# Side-chain replacements in a nanobody against a DUF4327 protein

A tryptophan, next to a histidine on a helix, was the most distinctive residue of the site examined here. The target was a DUF4327 domain-containing protein from Planktothricoides, possibly a single domain of it, and the binder was a 121-residue nanobody. All structures were predicted, and every change in binding was judged from them by a computational model, with nothing measured.

Target sequence: MIQKVAHPMVKFQRQVRSLVESNVIKPSDSLWKIAFLYRDDWSHWKKELEEFDFTMRDPISELLAVETWEEDE

Starting nanobody: QVQLQESGGGLEQPGGSLRLSCATSGVSLRLIAEGWYRQAPGKQRELVATFIPGGFKNYADFVEGRFTISRDNAKNTVYLQMNGLRPEDTAVYYCHAIFYDSESLSLTQYWGQGTQVTVSS

The two are predicted to dock like this:
């Protein structure tokens, strides 16, 4: 039985939450704000976000509101 | 190996001033933010101030303009200038830093061991 691994977006969401808690970004900021923090690596996370129907204009609060990132059952 | 070393704490009178310093060493990762937190006995650790590269600064509401965060980039040192001290500012103050590691695509957080600030009543 293959052990279930948390979706990579769980880790990303946790990182974004820690940035909000540290007052680096605000929940009302758009996802573009995060892009500037990740610089060269943003293309990776941008692709992941788009697969979950996010656009870069969406507020960070919508990312933080996601309760599950797991694949369809 | 990242290390954060705080200094500058101590005992002060109400209305007095202290300057906290936090020197960062062992860093090859990209700095995202630095900040100060405090924790009084029996209370939760709370954010005091955040410094973001580019000179952006954020403060908790309770600071009320009394504290100023700043950074000396040449010394890799962040400061908290504390003026107008009150007995309720008594706490252990912790330096905090957030770095980005592009190899693991992750943020890493580091904390100092804390410096005691005591304001007599």
């Amino acid at each position: 039985m293959i052990q279930k691994v948390a979706h990579p977006m769980v880790k990303f969401q946790r990182q974004v939450r820690s940035l909000v808690e540290s007052n680096v970004i605000k929940p009302s900021d758009s996802l573009w704000k995060i892009a500037f923090l990740y610089r060269d690596d943003w293309s990776h996370w941008k692709k992941e976000l788009e697969e979950f129907d996010f656009t870069m204009r969406d507020p960070i609060s919508e990312l933080l509101a996601v309760e599950t990132w797991e694949e369809d059952e | 190996q990242v290390q954060l070393q705080e200094s500058g704490g101590g005992l002060e009178q109400p209305g007095g001033s202290l300057r906290l310093s936090c020197a960062t060493s062992g860093v090859s990762l990209r700095l995202i933010a630095e900040g100060w937190y405090r924790q009084a006995p029996g209370k939760q650790r709370e954010l005091v101030a955040t410094f973001i590269p580019g000179g952006f600064k954020n403060y908790a509401d309770f600071v009320e303009g009394r504290f100023t965060i700043s950074r000396d980039n040449a010394k890799n040192t962040v400061y908290l200038q504390m003026n107008g001290l009150r007995p309720e500012d008594t706490a252990v103050y912790y330096c905090h830093a957030i770095f980005y590691d592009s190899e693991s695509l992750s943020l890493t957080q580091y904390w100092g061991q804390g410096t005691q600030v005591t304001v007599s009543s």

Residues were numbered sequentially along each chain, without an antibody numbering scheme. On the target, the site ran from a helix bearing Lys11, Arg14, Gln15, Ser18, Leu19 and Ser22, through the loop residues Asn23 and Val24, to a stretch containing Phe36, Leu37, Tyr38, Arg39, Asp41, His44 and Trp45. Each candidate was made from the baseline, the best design up to that point, and compared with it.

## Contacts from the three CDRs

T50P in CDR2, combined with S104G in CDR3, was predicted to weaken binding. The binder's Thr50 had donated or accepted a hydrogen bond at the backbone of target Ser22, while its Ser104 only grazed target Lys11. The candidate could not be placed reliably on the target, so its contacts were unknown. Proline lacks a hydroxyl and restricts the backbone, whereas glycine loosens a loop, and either might have contributed.

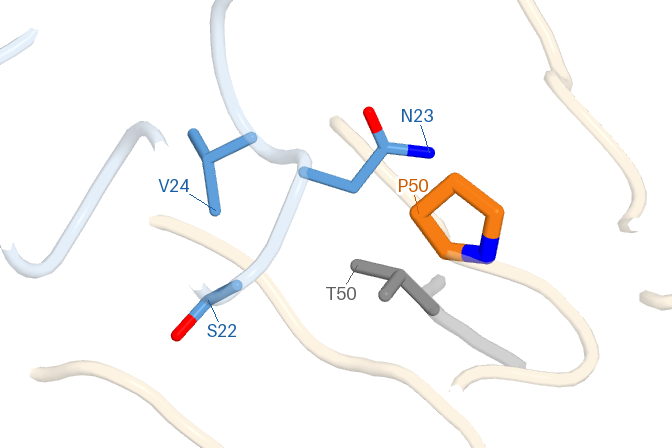
T50P beside target Ser22, Asn23 and Val24, with the old side chain in gray, the new one in orange and target residues in blue. Here and below, any dashes link polar atoms that lie close in one sampled model; the discussion ignores those that don't recur across predictions.

The pair I32V in CDR1 and N58M in CDR2 ranked lower. The binder's Ile32 had lain at the edge of contact with target Leu19, Val24 and Leu37, and its Asn58 had rested against target Asn23 and hydrogen-bonded to that residue's backbone. No dependable binding mode emerged. Valine would reach less far toward the hydrophobic group, and methionine cannot reproduce an amide's hydrogen bonding, but the two effects were not separated.

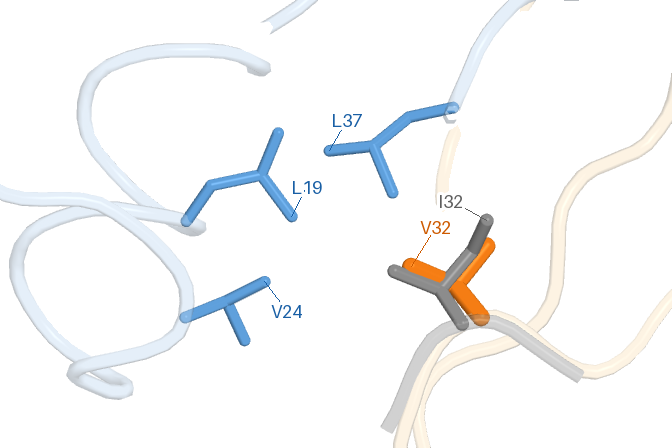
I32V with target Leu19, Val24 and Leu37.

With Y100R and S104I, both in CDR3, predicted affinity decreased. The binder's Tyr100 had packed against target Tyr38 and Asp41 and hydrogen-bonded to the latter, a much larger role than that of the neighboring Ser104. The position of this candidate on the target was uncertain. Loss of the aromatic ring was a plausible cause, though the pair alone could not establish it.

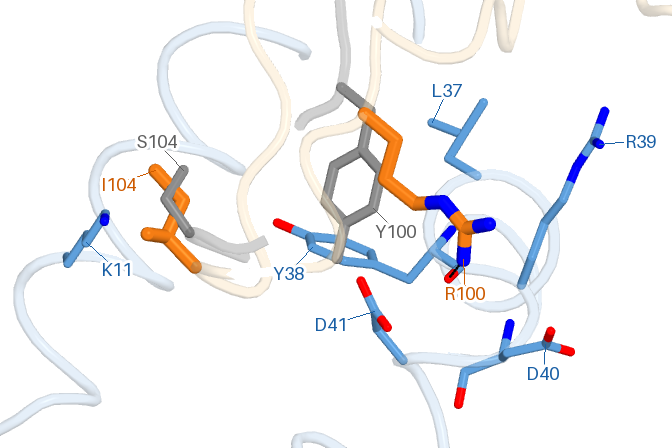
Y100R and S104I with target Lys11 and the stretch from Leu37 to Asp41.

R30E in CDR1 together with S106T in CDR3 was computed to be unfavorable. The binder's Arg30 had hydrogen-bonded to the backbone of target Leu37 and lain against target Arg39, despite their shared positive charge. Its Ser106 had only brushed target Lys11 and Gln15. Reversing the charge might have been expected to suit Arg39, but no reliable complex was obtained. The target's nearby Asp41 may have made the region less welcoming to an acid than Arg39 alone suggested.

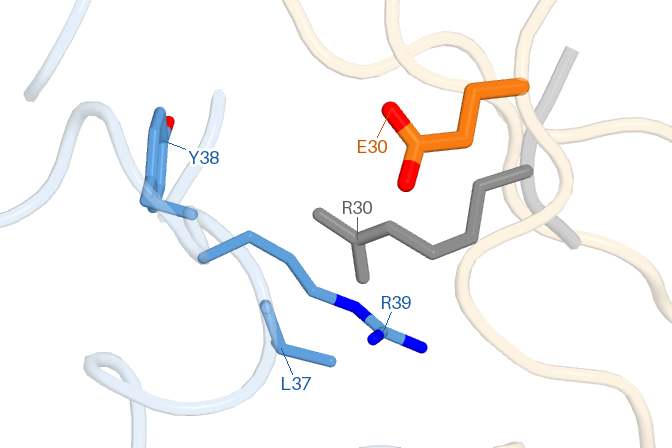
R30E with target Leu37, Tyr38 and Arg39.

The modelled interaction got weaker with the CDR3 replacements Y100F and L105E, and the binding mode was again unresolved. Phenylalanine kept the ring of binder Tyr100 but lacked the hydroxyl suited to bonding with target Asp41. Binder Leu105 had packed against target Asp41, His44 and Trp45, with its backbone bonded to Gln15. Glutamate there would bring a negative charge to a partly aromatic, already acidic patch, so either replacement could have been costly.

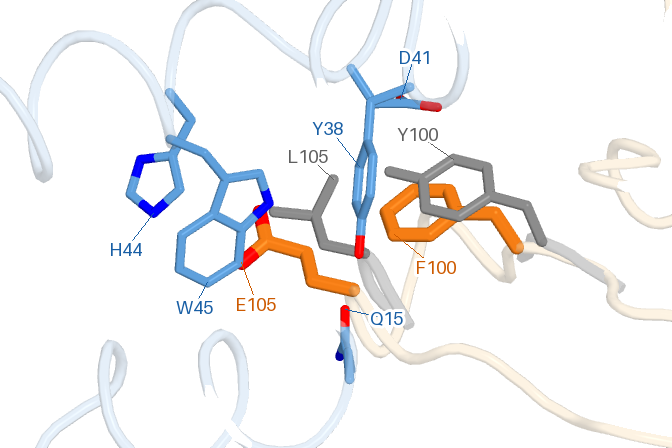
L105E and Y100F with target Gln15, Tyr38, Asp41, His44 and Trp45.

Y100R on its own ranked far lower. The contacts of binder Tyr100 with target Tyr38 and Asp41 gave way to an arrangement that could not be predicted with confidence. Arginine could in principle pair with Asp41, so the result suggested that a flat, hydroxyl-bearing ring mattered more here than a complementary charge.

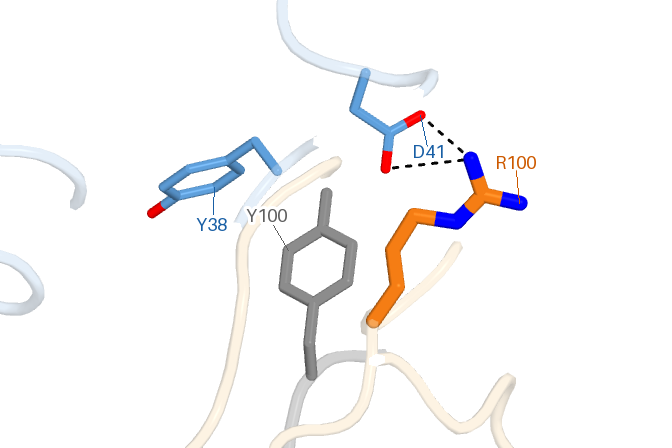
Y100R with target Tyr38 and Asp41.

I52F in CDR2 was predicted to weaken binding. The binder's Ile52 had rested on target Val24, a simple meeting of aliphatic side chains, and the phenylalanine variant found no convincing placement. The larger, rigid ring may not have fitted against this loop. The starting design remained the baseline.

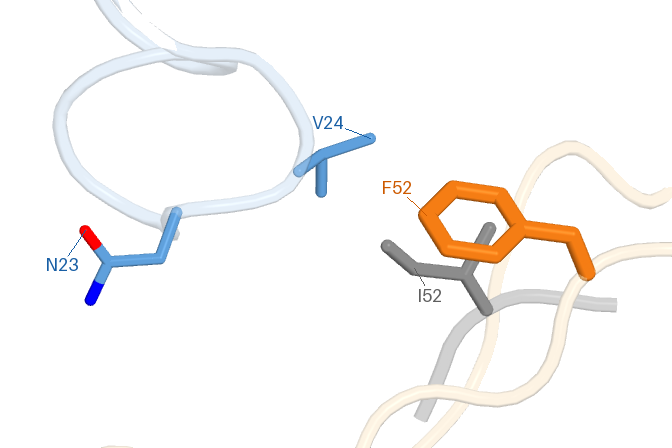
I52F with target Asn23 and Val24.

## The Arg39 loop and the Lys11 helix

R30S combined with S106D produced a large increase in predicted affinity. In the binder, Ser30 hydrogen-bonded to target Asp41, replacing the arginine's bond to Leu37 and ending its close approach to the like-charged Arg39. Asp106 lay against target Lys11 and hydrogen-bonded to Gln15, both of which serine had scarcely reached. Relief of repulsion and an acid beside a basic helix were both reasonable explanations, and neither was isolated.

The rest of the interface also adjusted. Binder Ile32 and Ala33 gained packing on target Tyr38 and Val24, respectively, and framework Tyr37 moved its hydrogen bond to the backbone of target Ser22. Binder Thr50 and Asn58 lost their hydrogen bonds. Both replacements were carried forward.

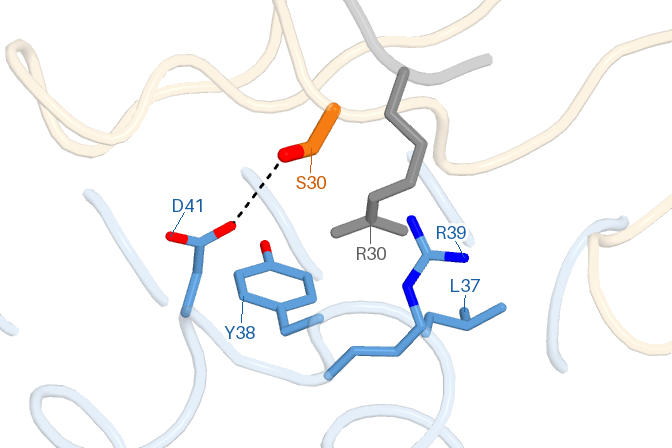
R30S with target Leu37, Tyr38, Arg39 and Asp41.

L31Y in CDR1 with D106Y made the modelled interaction much weaker. Binder Tyr31 lay against target Arg39 but lacked the backbone hydrogen bond that Leu31 had made to it. Tyr106 covered target Lys11 and Gln15 without the aspartate's charge or its bond to Gln15. The nanobody shifted, gaining some CDR3 contacts with target Asp41 and Leu37 while losing those made by its Ser30, Ile32 and Ala33. Bulk appeared to be a poor substitute for polar contacts, although the cost could not be assigned to either tyrosine.

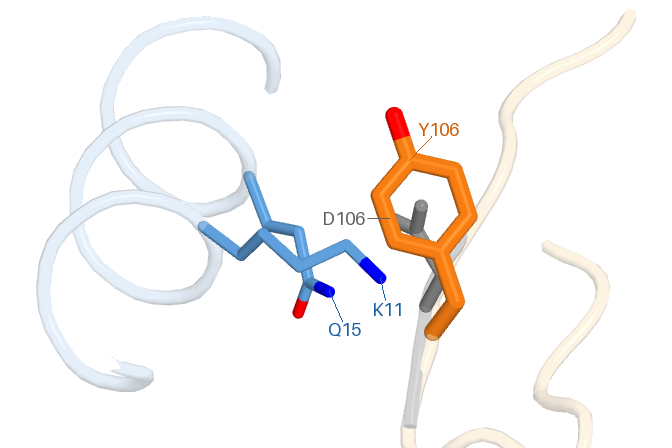
D106Y with target Lys11 and Gln15.

Y100S was computed to be strongly unfavorable. In this baseline, binder Tyr100 packed against target Tyr38 and Asp41 and hydrogen-bonded to Trp45. With serine, no trustworthy complex was predicted. A hydroxyl alone was apparently insufficient without the ring that filled the space and carried it to the target.

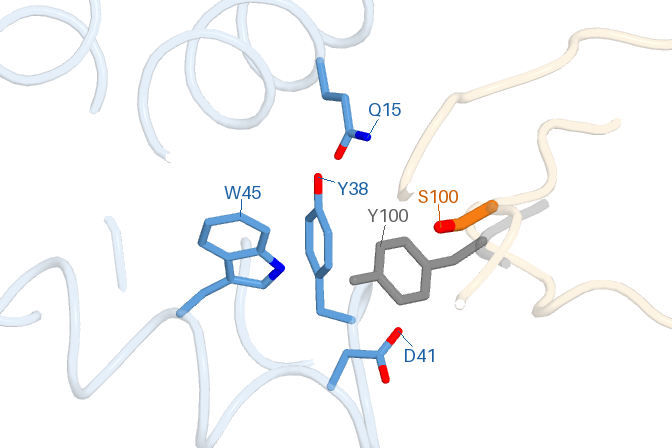
Y100S with target Gln15, Tyr38, Asp41 and Trp45.

P53I in CDR2 and Q109H in CDR3 together ranked higher. The binder's Pro53 had only skimmed target Phe36 and Arg39, whereas Ile53 packed against Leu37 and Arg39. Its Gln109 had been marginal to target Ser18 and Ser22, whereas His109 rested on Ser18 and hydrogen-bonded to it. Binder Asn58 regained its bond to target Asn23, while binder Ile32 and Ile52 lost packing on target Tyr38 and Leu37. Each replacement turned a glancing contact into a direct one, which probably explained the gain, and both entered the baseline.

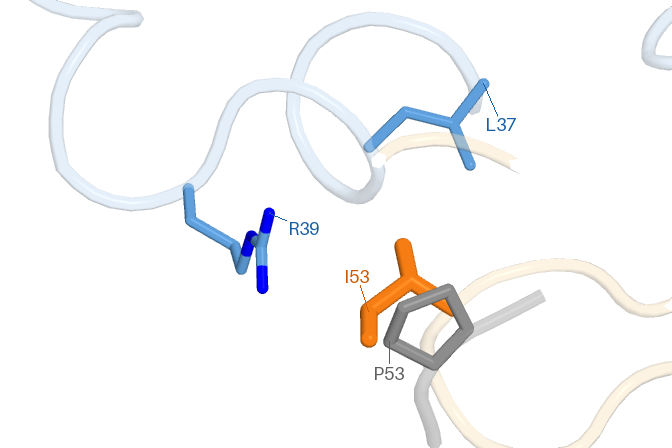
P53I with target Leu37 and Arg39.

## The His44 and Trp45 patch

Predicted affinity decreased with I53V and L105F. The shorter Val53 of the binder touched target Phe36 in place of Leu37 and Arg39. Binder Phe105 kept the backbone bond to target Gln15 and spread over Asp41, His44 and Trp45, where leucine had packed only against His44.

Nearby, binder Tyr100 exchanged target Trp45 for Asp41 as its hydrogen-bond partner, and binder Ser30 gained a bond to target Arg39. The salt bridge of binder Asp106 moved from target Arg14 to Lys11. Broader contact at position 105 thus brought no net benefit in this pair.

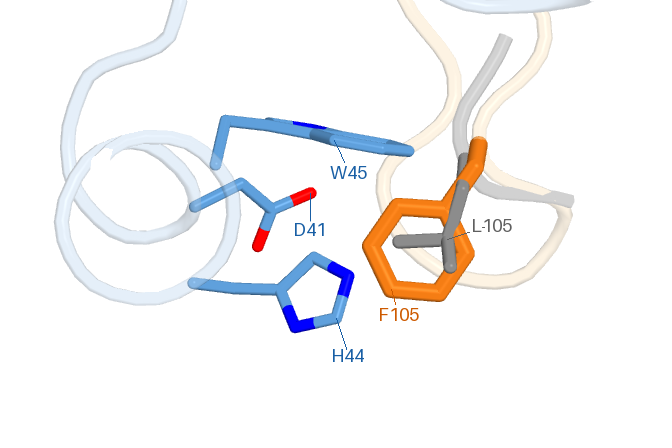
L105F with target Asp41, His44 and Trp45.

The single replacement L105Y was predicted to weaken binding. Binder Tyr105 likewise covered target Asp41, His44 and Trp45, and its backbone bonded to Lys11 as well as Gln15. Binder Tyr100 and Asp106 gained polar contacts with target Asp41 and Lys11, but Asp106 lost its packing on that lysine. Farther away, binder Leu31 lost its backbone bond to target Arg39, and binder Phe56 left target Phe36. The ring may have been accommodated at the expense of the CDR1 and CDR2 contacts.

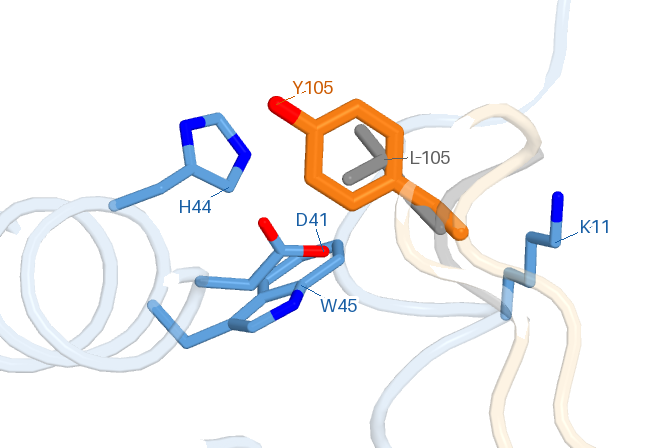
L105Y with target Lys11, Asp41, His44 and Trp45.

L105V ranked far lower. Binder Val105 retained the backbone bond to target Gln15 but packed against Trp45 in place of His44. The Leu31 and Phe56 contacts of the binder were again lost, and its Tyr100 switched from target Trp45 to Asp41. Since larger and smaller side chains both fared worse, leucine's length and shape seemed to hold CDR3 in a position compatible with the rest of the interface.

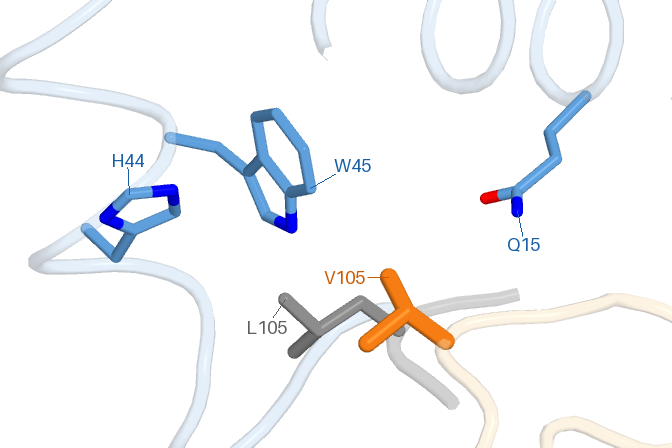
L105V with target Gln15, His44 and Trp45.

## The rim around Phe36, Asp41 and Lys11

With S30D, the modelled interaction became much weaker. Binder Ser30 by then made only slight contact with target Arg39 and Asp41, whereas Asp30 lay against Arg39 and formed a salt bridge with it. However, binder Ala33 left target Val24, binder Phe56 left target Phe36, and binder Tyr100 again traded target Trp45 for Asp41. New packing by binder Ile53 and Leu105 did not compensate. The salt bridge may have pulled the nanobody out of register, or placed an acid too near target Asp41, in keeping with the earlier glutamate candidate.

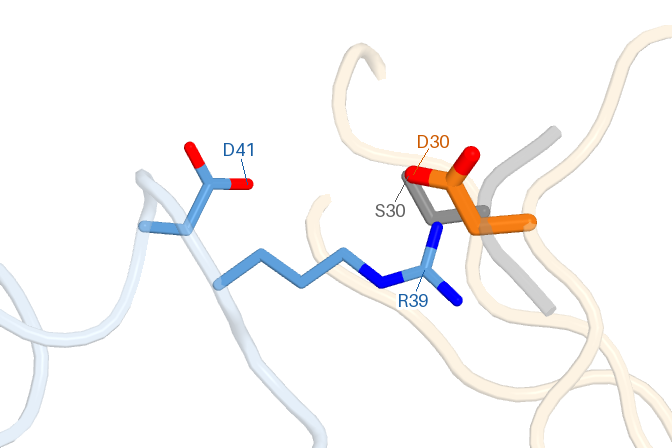
S30D with target Arg39 and Asp41.

G54N in CDR2 plus S102D in CDR3 caused a large decrease in predicted affinity. Binder Asn54, like the glycine, hardly reached target Phe36. Binder Asp102 put a negative charge close to target Asp41, which serine had merely grazed. The binder's Leu105 gained contact with target Trp45, but its Phe56 lost target Phe36. Charge repulsion was a likely contributor, and losing glycine's flexibility may also have disturbed CDR2.

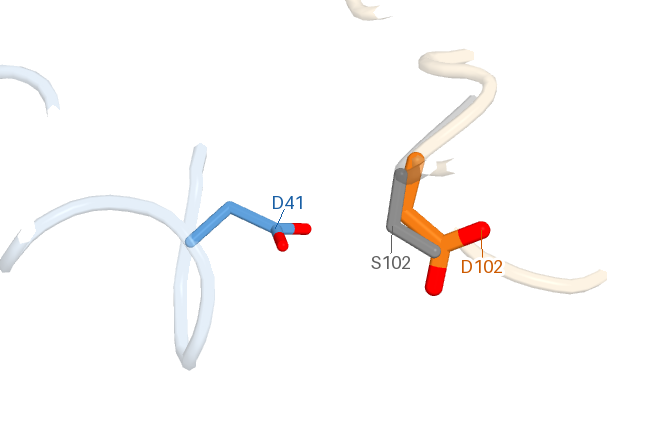
S102D with target Asp41.

S104L was predicted to strengthen binding. Binder residue 104 hydrogen-bonded to target Lys11 through its backbone both before and after, and the leucine side chain added no direct contact. Binder Asp106 gained packing on target Gln15, while binder His109 lost packing on target Ser18 but kept its hydrogen bond. These small changes did not clearly explain the gain, which may have reflected the shape of CDR3. Glycine and isoleucine had been tried here only alongside other replacements, so they offered no clean comparison. Leu104 was retained.

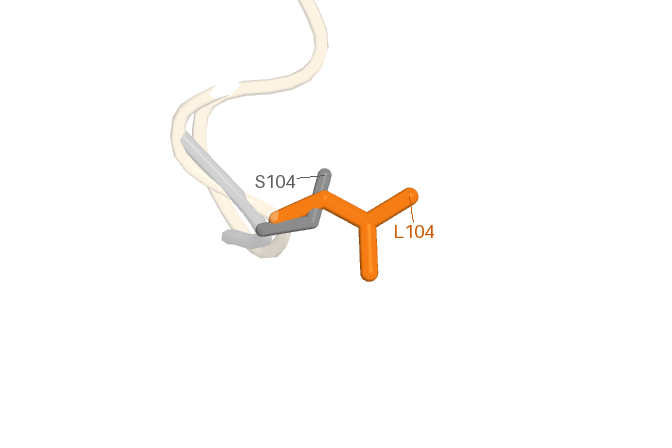
S104L, with no target residue close enough to be drawn.

F56V in CDR2 was computed to be strongly unfavorable. Binder Phe56 had packed against target Phe36, and valine made no lasting contact with the target. It was probably too short to stand in for the aromatic pairing, whose loss had also accompanied several other lower-ranked candidates.

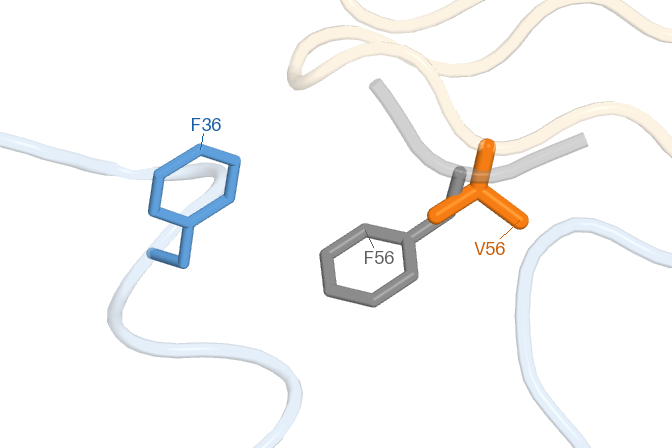
F56V with target Phe36.

## The complete interface

The best design carried R30S, P53I, S104L, S106D and Q109H. It ranked far higher than the starting nanobody, and its interface was predicted with confidence.

Final nanobody: QVQLQESGGGLEQPGGSLRLSCATSGVSLSLIAEGWYRQAPGKQRELVATFIIGGFKNYADFVEGRFTISRDNAKNTVYLQMNGLRPEDTAVYYCHAIFYDSELLDLTHYWGQGTQVTVSS

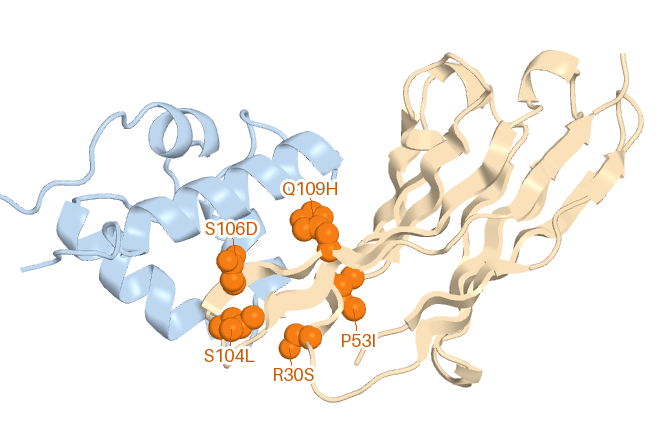
The whole final complex, with the target in pale blue, the binder in pale orange and side chains that differ from the start as orange spheres.

The predictions favored a CDR3 that spanned the site. Binder position 100 called for tyrosine, packed against target Tyr38 and Asp41 and bonded to Trp45, and position 105 for leucine against target His44. Aspartate at 106 suited the target's Lys11, Arg14 and Gln15, and histidine at 109 reached target Ser18, although each was introduced as part of a pair. Leucine at 104 helped, apparently indirectly, while the binder's Ile98 and Leu107 covered target Leu19.

On the other side, the predictions favored hydrophobic side chains of matching size: binder Phe56 on target Phe36, binder Ile52 and Ala33 on target Val24, and binder Ile32 and Ile53 on target Leu37. Hydrogen bonds from the binder's Leu31 backbone to target Arg39, and from its Asn58 to the target's Asn23 backbone, accompanied this packing. A small, neutral residue was preferred at binder position 30.

The changes to avoid, by the same predictions, were removing the rings at binder positions 56 or 100, enlarging 52, resizing 105 and placing acids near target Asp41. An added salt bridge or broader local contact tended to be unfavorable when it came with the loss of contacts elsewhere.